The target is the chromosome partitioning protein ParA from Vibrio, possibly just one domain of it, and the binder is a nanobody.

Target sequence: MQSLFQSKPRPSPAATKSNVQSDTVSAQEIEESILKLETALHQDEANFDTQKKLMVEYNKALKIFAKTQGYQHKVDELFIKIDELRNTTRKNF

Starting nanobody: QVQLQESGGGLVQAGGSLRLSCAASGGIFSIYNMGWFRQAPGKEREFVAASSWSRGTTYYADSVRGRFTISRDNAKNTVYLEMNSLKPEDTAVYYCAAIDLLRDTLTDESEYRFWGQGTQVTVSS

In silico complex, binder last:
């Protein structure tokens, strides 16, 4: 319960000089990858390979979302999902 | 498996009020963007209202704006739809829908992965 109001890591305020369109495309691509894996996980929640792939994508998304305009607000959700997925992975051992 | 359970439907006179509830349970994740859709007999299902967890933003179809209010209780994973000034054209099966994905598009039913069984709302003149 406390996780809903816990302070979040503050993303860096500085936008990089990189192509804003390229950062947005990278963030959109990671979102679609996450969507696909989460959908697969809902169909088979015990699938360890899917859980591992999803954890990799969440960690990639942390870096990309933190630096991408329009995506910084999603970082808190990623931390929560990473923690929840870890709890599921532990149950599989 | 995420499960959604609607409640609060029924028969009401025009001008009256109802409160719908939808509780989410199960699944690996606890974060849900949630919304309400409705389908009248012989019509396509249409968007009614939605609430974003991460932004605290609410969305309403033009036909219900000012009359319906969506709210949520994150501790209970429950969304509510307060329906006031009900009209006969609000008669429909109301479906709760949810998604636990990092998406911002809340008015498009194709983005929602979890659906309830629906609850009937009937508004008599």
């Amino acid at each position: 319960m406390q996780s809903l109001f816990q302070s979040k890591p503050r993303p860096s305020p500085a936008a990089t000089k990189s192509n804003v369109q390229s950062d947005t495309v990278s963030a959109q691509e990671i979102e679609e990858s996450i969507l696909k894996l989460e959908t697969a996980l809902h169909q088979d929640e015990a699938n360890f390979d899917t859980q591992k792939k999803l954890m990799v994508e969440y960690n990639k998304a942390l870096k990309i979302f933190a630096k991408t305009q329009g995506y910084q607000h999603k970082v808190d959700e990623l931390f929560i999902k990473i923690d929840e997925l870890r709890n599921t992975t532990r149950k599989n051992f | 498996q995420v499960q959604l359970q609607e409640s609060g439907g029924g028969l009401v006179q025009a001008g009256g009020s109802l409160r719908l509830s939808c509780a989410a349970s199960g699944g690996i994740f606890s974060i849900y963007n949630m919304g309400w859709f409705r389908q009248a007999p012989g019509k396509e299902r249409e968007f009614v209202a939605a609430s974003s967890w991460s932004r605290g933003t609410t969305y309403y179809a033009d036909s219900v704006r000012g009359r319906f209010t969506i709210s949520r209780d994150n501790a209970k994973n429950t969304v509510y739809l307060e329906m006031n000034s009900l009209k006969p054209e609000d008669t429909a099966v109301y479906y709760c829908a949810a998604i636990d994905l990092l998406r911002d598009t809340l008015t498009d039913e194709s983005e929602y992965r979890f659906w309830g069984q629906g609850t009937q709302v009937t508004v008599s003149s």

The site is mostly helical. It mixes hydrophobic target residues, such as Leu41, Tyr58, Leu78 and Leu85, with charged ones, such as Glu38, Lys74, Lys81 and Glu84. Numbering runs sequentially along each chain and follows no antibody scheme.

All structures and binding effects here come from computation, not experiment. Each variant changes the nanobody and is compared with the parent, the best design up to that point.

## Variant 1

What does Ile28Thr/Asp104Glu do to the starting design?

Result: The variant is predicted to bind more weakly. In the parent, Ile28 in CDR1 rests against the target's Leu41, Glu45 and Thr88, while Asp104 in CDR3 forms a salt bridge with its Lys74. Threonine offers less hydrophobic surface and glutamate extends the charge farther. Either could matter, but the variant cannot be placed reliably on the target.

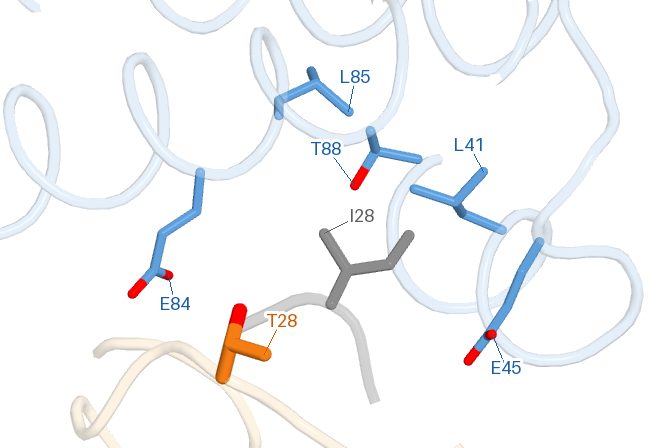
Ile28Thr laid onto the parent's pose near Leu41, Glu45 and Thr88, with the old side chain gray, the new one orange and target residues blue. Only one of the repeated predictions is pictured each time, with dashes for its possible hydrogen bonds; some don't hold up in repeat predictions, and the text doesn't count them.

## Variant 2

How does Asp100Leu/Leu102Met fare in CDR3?

Result: Predicted binding is weaker, and the pose is uncertain. Asp100 lies near the like charge of the target's Glu38 but hydrogen-bonds to its His42, which a leucine side chain cannot do. Flexible methionine may also fit less well where Leu102 meets target Glu77 and Leu78.

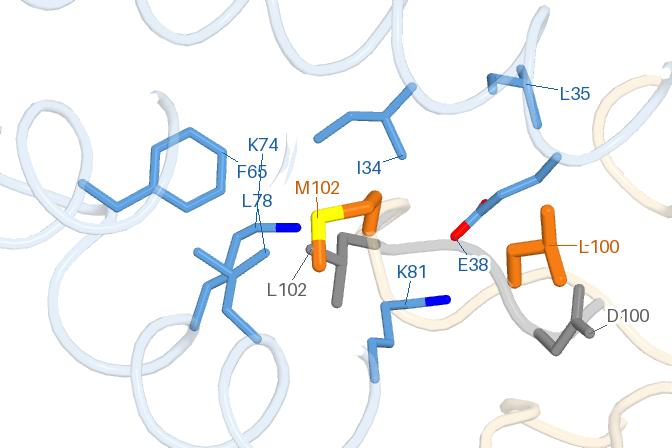
Asp100Leu and Leu102Met with the target's Glu38, Leu78 and Lys81.

## Variant 3

What follows from Ser30Arg/Arg113Gln?

Result: This variant is predicted to bind much more tightly and becomes the parent. Position 30 in CDR1 keeps its backbone hydrogen bond to target Glu84 but loses the side-chain one. Position 113 in CDR3 trades glancing contact with target Leu35 and Thr39 for an equally light touch on His42.

Elsewhere, the nanobody's Ile31 gains packing and a backbone bond with target Glu84. Asp100 swaps a backbone bond to target Lys81 for a salt bridge, while Leu101 leaves target Leu35 and Glu38. The gain may come from this resettling of the loops, though neither change can be credited alone.

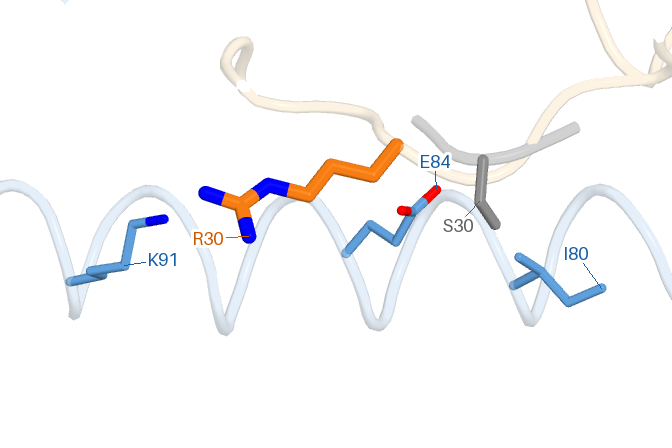
Ser30Arg with the target's Ile80, Glu84 and Lys91.

## Variant 4

What happens with Trp53Tyr/Gln113His?

Result: The variant is predicted to bind far more weakly, with no dependable pose. In the parent, Trp53 in CDR2 only grazes target Ile80, and Gln113 only grazes target His42. Such light contacts do not explain the loss.

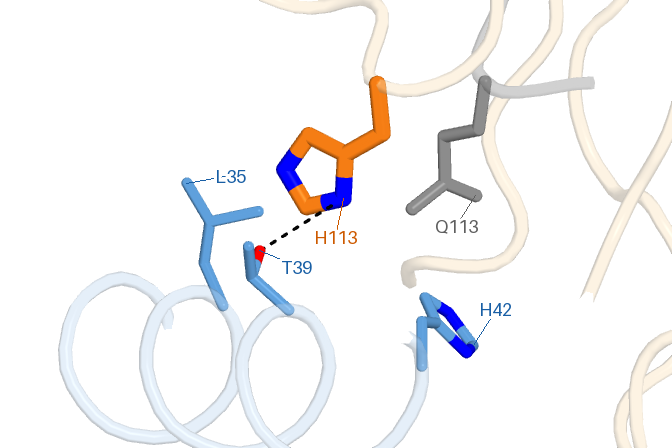
Gln113His with the target's Leu35, Thr39 and His42.

## Variant 5

What is the effect of Trp53Leu/Asp100Ser?

Result: Much weaker binding is predicted, and the placement is unreliable. Serine removes the charge that pairs Asp100 with target Lys81, which may outweigh any relief of repulsion from Glu38. Leucine also shrinks the side chain beside target Ile80, so the cause stays open.

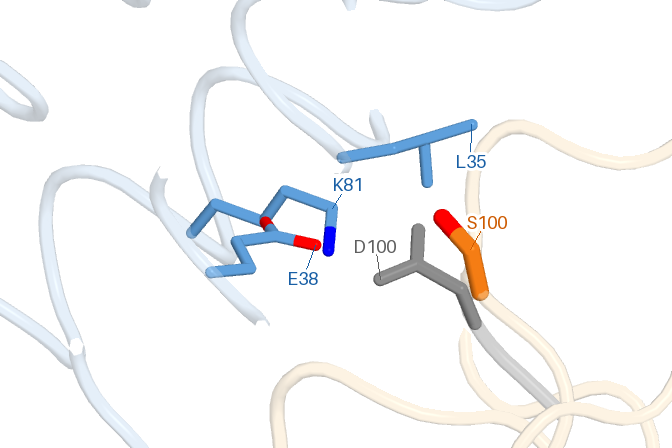
Asp100Ser with the target's Leu35, Glu38 and Lys81.

## Variant 6

How does Asp104Ser/Glu109Pro compare in CDR3?

Result: It is predicted to bind about as tightly as the parent, which stays. Ser104 gives up the aspartate's hydrogen bond to target His73 and salt bridge to Lys74. Position 109 has no lasting target contact before or after, while Leu102 gains packing against target Ile34. The salt bridge seems dispensable, at least in this combination.

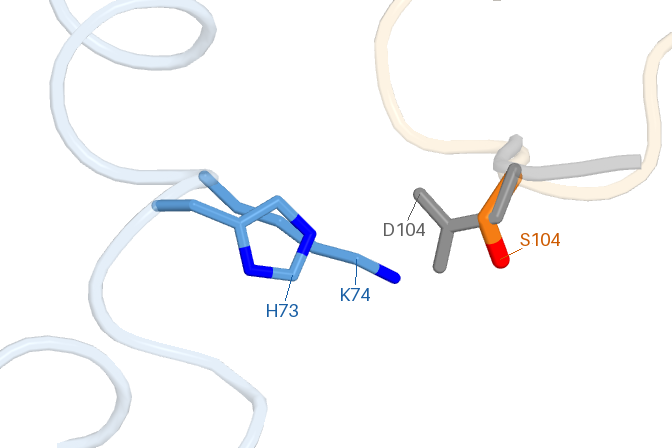
Asp104Ser with the target's His73 and Lys74.

## Variant 7

What does Ile28Lys/Arg30His do in CDR1?

Result: Predicted binding is essentially unchanged, and the parent is kept. Lys28 still lies against target Glu45 and Thr88, perhaps through its long carbon chain, but loses Leu41, Leu85 and a backbone bond to Thr88. His30 keeps the backbone bond to target Glu84, which needs no arginine.

Phe29 shifts from target Leu54, Tyr58 and Lys81 toward Glu45 and Thr88. Arg55 gains a salt bridge to target Asp76, possibly offsetting the losses.

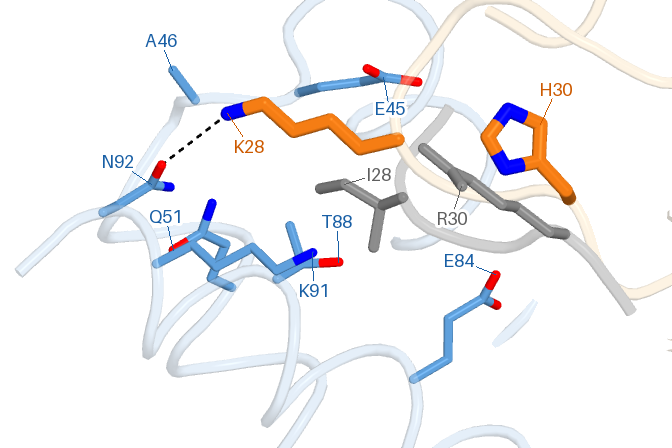
Ile28Lys and Arg30His with the target's Glu45, Glu84 and Thr88.

## Variant 8

What comes of Ile28Ser/Asp104Phe?

Result: The pair is predicted to bind much more weakly, and no trustworthy pose emerges. Serine is probably too small to cover target Leu41, Leu85 and Thr88 as Ile28 does. Phenylalanine cannot pair with target Lys74, but variant 6 tolerates that loss, so its bulk is the likelier concern.

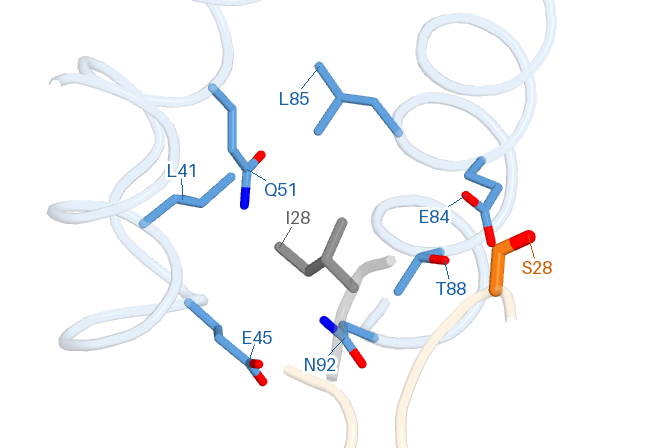
Ile28Ser laid onto the parent's pose near the target's Leu41, Leu85 and Thr88.

## Variant 9

How does the design respond to Ile28Val/Ile31Leu?

Result: Predicted binding drops steeply, leaving the pose in doubt. Valine shortens the side chain facing target Leu41 and Leu85, and leucine moves the branch point of the one resting on target Ile80 and Glu84. Both remain hydrophobic, which suggests that shape matters in CDR1.

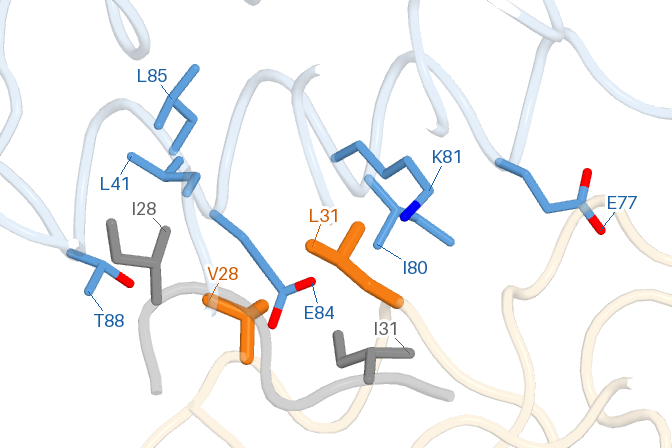
Ile28Val and Ile31Leu laid onto the parent's pose near the target's Leu41, Ile80 and Glu84.

## Variant 10

What does Tyr32Phe/Leu102Val bring?

Result: This variant is predicted to bind far more weakly and has no reliable placement. Tyr32 in CDR1 only brushes target His42, whereas Leu102 nestles against target Lys74, Leu78 and Lys81. The shorter valine may not reach that surface.

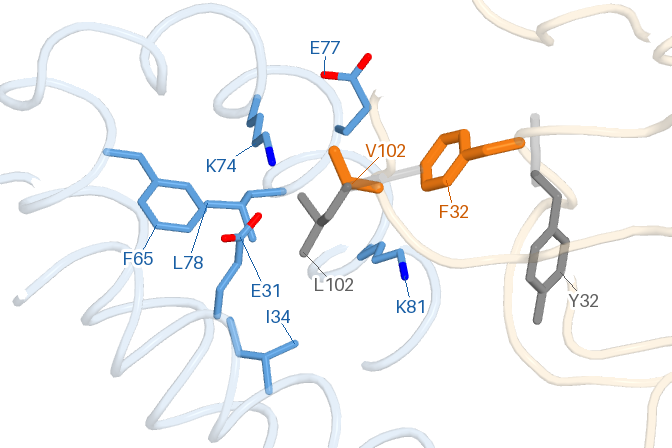
Tyr32Phe and Leu102Val with the target's Lys74, Leu78 and Lys81.

## Variant 11

What about Tyr32Phe/Glu111Lys?

Result: The variant is predicted to bind more tightly, and both changes pass into the new parent. Neither Phe32 nor Lys111 in CDR3 touches the target consistently. Instead, Phe29 gains packing against target His42, and Leu102 against target Ile34, so the benefit may be indirect. Because Tyr32Phe is tolerated here, Leu102Val is the likelier cause of the loss in variant 10.

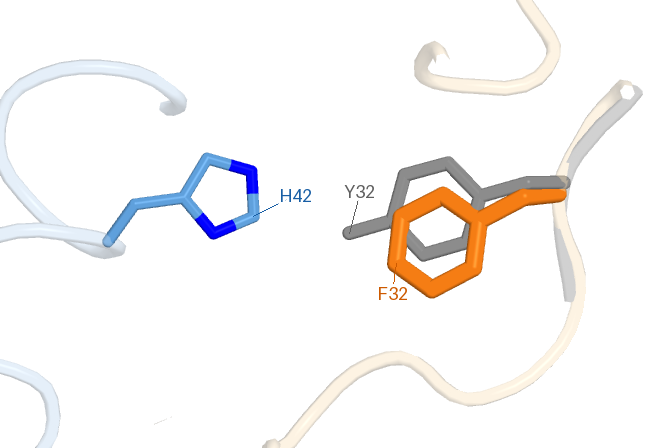
Tyr32Phe with the target's His42.

## Variant 12

How does Arg55Gln/Arg103Phe turn out?

Result: Binding is predicted to be much weaker, with an uncertain pose. In the parent, Arg55 in CDR2 leans on target His73, while Arg103 in CDR3 lies along target Leu35 and forms a salt bridge with Glu38. Phenylalanine could supply packing but no charge, and losing two positive charges may be costly at a site rich in glutamates.

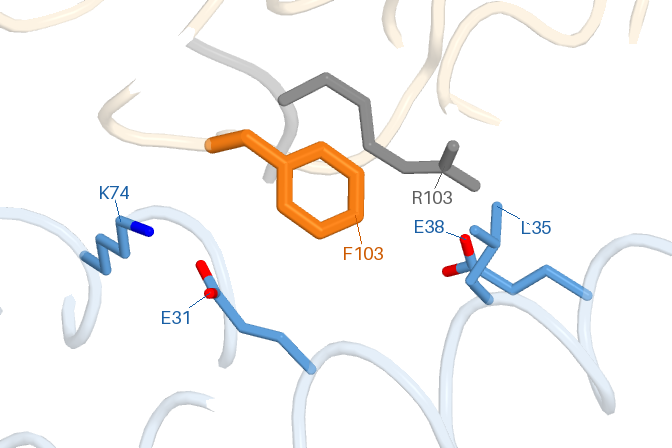
Arg103Phe with the target's Glu31, Leu35 and Glu38.

## Variant 13

What do the CDR3 changes Leu102Asn/Phe114Trp do?

Result: They are predicted to weaken binding greatly, and the pose becomes unreliable. Leu102 sits among target Ile34, Tyr58, Lys74 and Leu78, a largely nonpolar setting that probably suits asparagine poorly. Tryptophan may also be too large where Phe114 meets target His42.

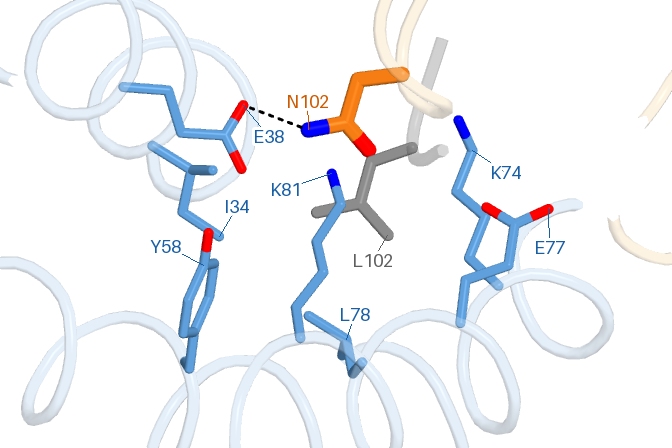
Leu102Asn with the target's Ile34, Tyr58, Lys74 and Leu78.

## Variant 14

Where does Ile28Gly/Ser54Arg lead?

Result: It is predicted to bind far more weakly, without a credible pose. Glycine removes the side chain that covers target Leu41 and Leu85. In CDR2, Ser54 hydrogen-bonds to target Glu77, and arginine, despite its complementary charge, may not fit so close a contact.

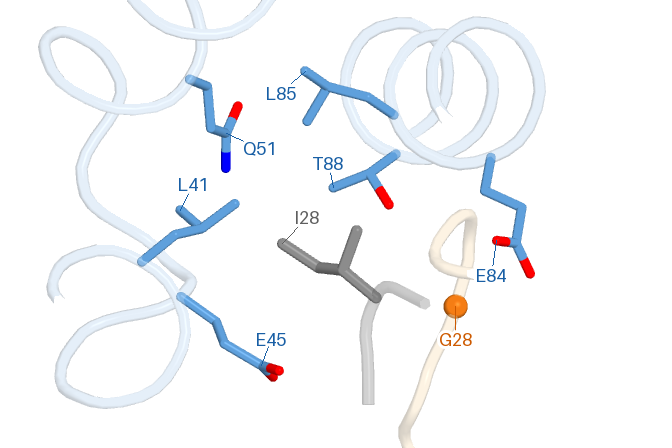
Ile28Gly laid onto the parent's pose near the target's Leu41, Leu85 and Thr88.

## Variant 15

What happens to the design with Ile28Met/Phe29Lys?

Result: A large loss of binding is predicted. Met28 keeps most of the isoleucine's contacts, losing only target Leu85. Phe29, however, is surrounded by target Leu41, His42, Leu54, Tyr58, Lys81, Glu84 and Leu85, whereas Lys29 merely skims Glu84. Arg55 also loses target His73, and Leu102 loses target Ile34. Replacing the ring with a charge is the probable cause, though it is not tested alone.

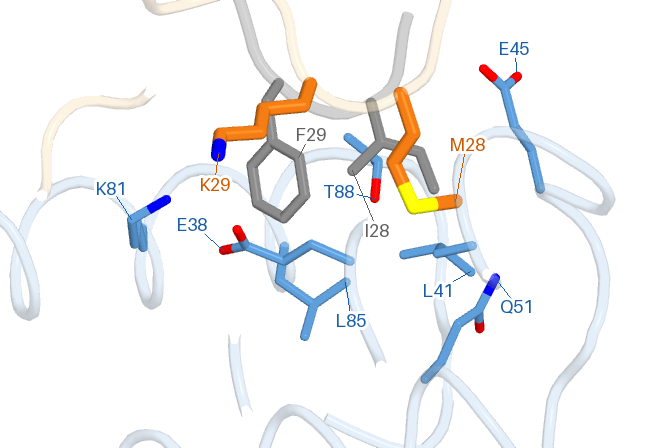
Ile28Met and Phe29Lys with the target's Leu41, Lys81 and Leu85.

## Variant 16

What is the outcome of Asp100Trp/Arg103Leu?

Result: The variant is predicted to bind much more weakly, and its placement is doubtful. The parent's Asp100 hydrogen-bonds to target His42 and pairs with Lys81, while Arg103 pairs with target Glu38. Hydrophobic replacements can form neither salt bridge, and tryptophan may crowd the site.

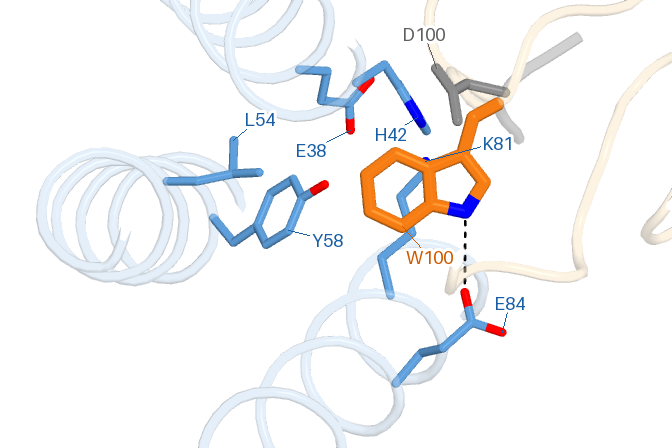
Asp100Trp with the target's Glu38, His42 and Lys81.

## The final design

The best design is variant 11, which carries Ser30Arg/Tyr32Phe/Glu111Lys/Arg113Gln. It is predicted to bind much more tightly than the starting nanobody, and its interface is modelled with confidence.

Final sequence: QVQLQESGGGLVQAGGSLRLSCAASGGIFRIFNMGWFRQAPGKEREFVAASSWSRGTTYYADSVRGRFTISRDNAKNTVYLEMNSLKPEDTAVYYCAAIDLLRDTLTDESKYQFWGQGTQVTVSS

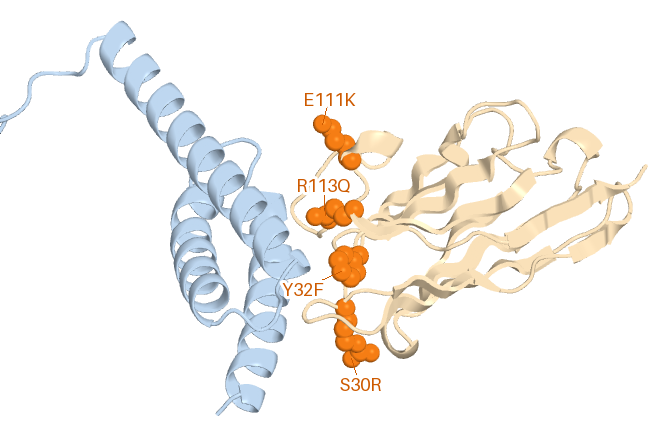
The final complex, with the target pale blue, the nanobody pale orange and the side chains that differ from the start as orange spheres.

## What this target wants

The predictions favor hydrophobic anchors in CDR1 and CDR3, although paired changes make each position's role an inference. Phe29 fills the target patch around Leu41, Tyr58 and Leu85, and Leu102 fits against the target's Ile34, Tyr58 and Leu78. Position 28 suits isoleucine, though lysine is tolerated alongside His30. The backbones of Arg30 and Ile31 hold target Glu84.

Around these anchors, the predictions favor complementary polar groups: Asp100 for target Lys81 and His42, Arg103 for target Glu38, and a small Ser54 for target Glu77. Asp104 appears less essential. Both predicted gains come from pairs of changes at the edge of the interface or away from it, with the anchors intact.

The predictions argue against shortening position 28, putting a charge at 29, replacing Leu102 or Trp53, and neutralizing Asp100 or Arg103. Even conservative swaps deserve caution where a side chain already packs closely against the target.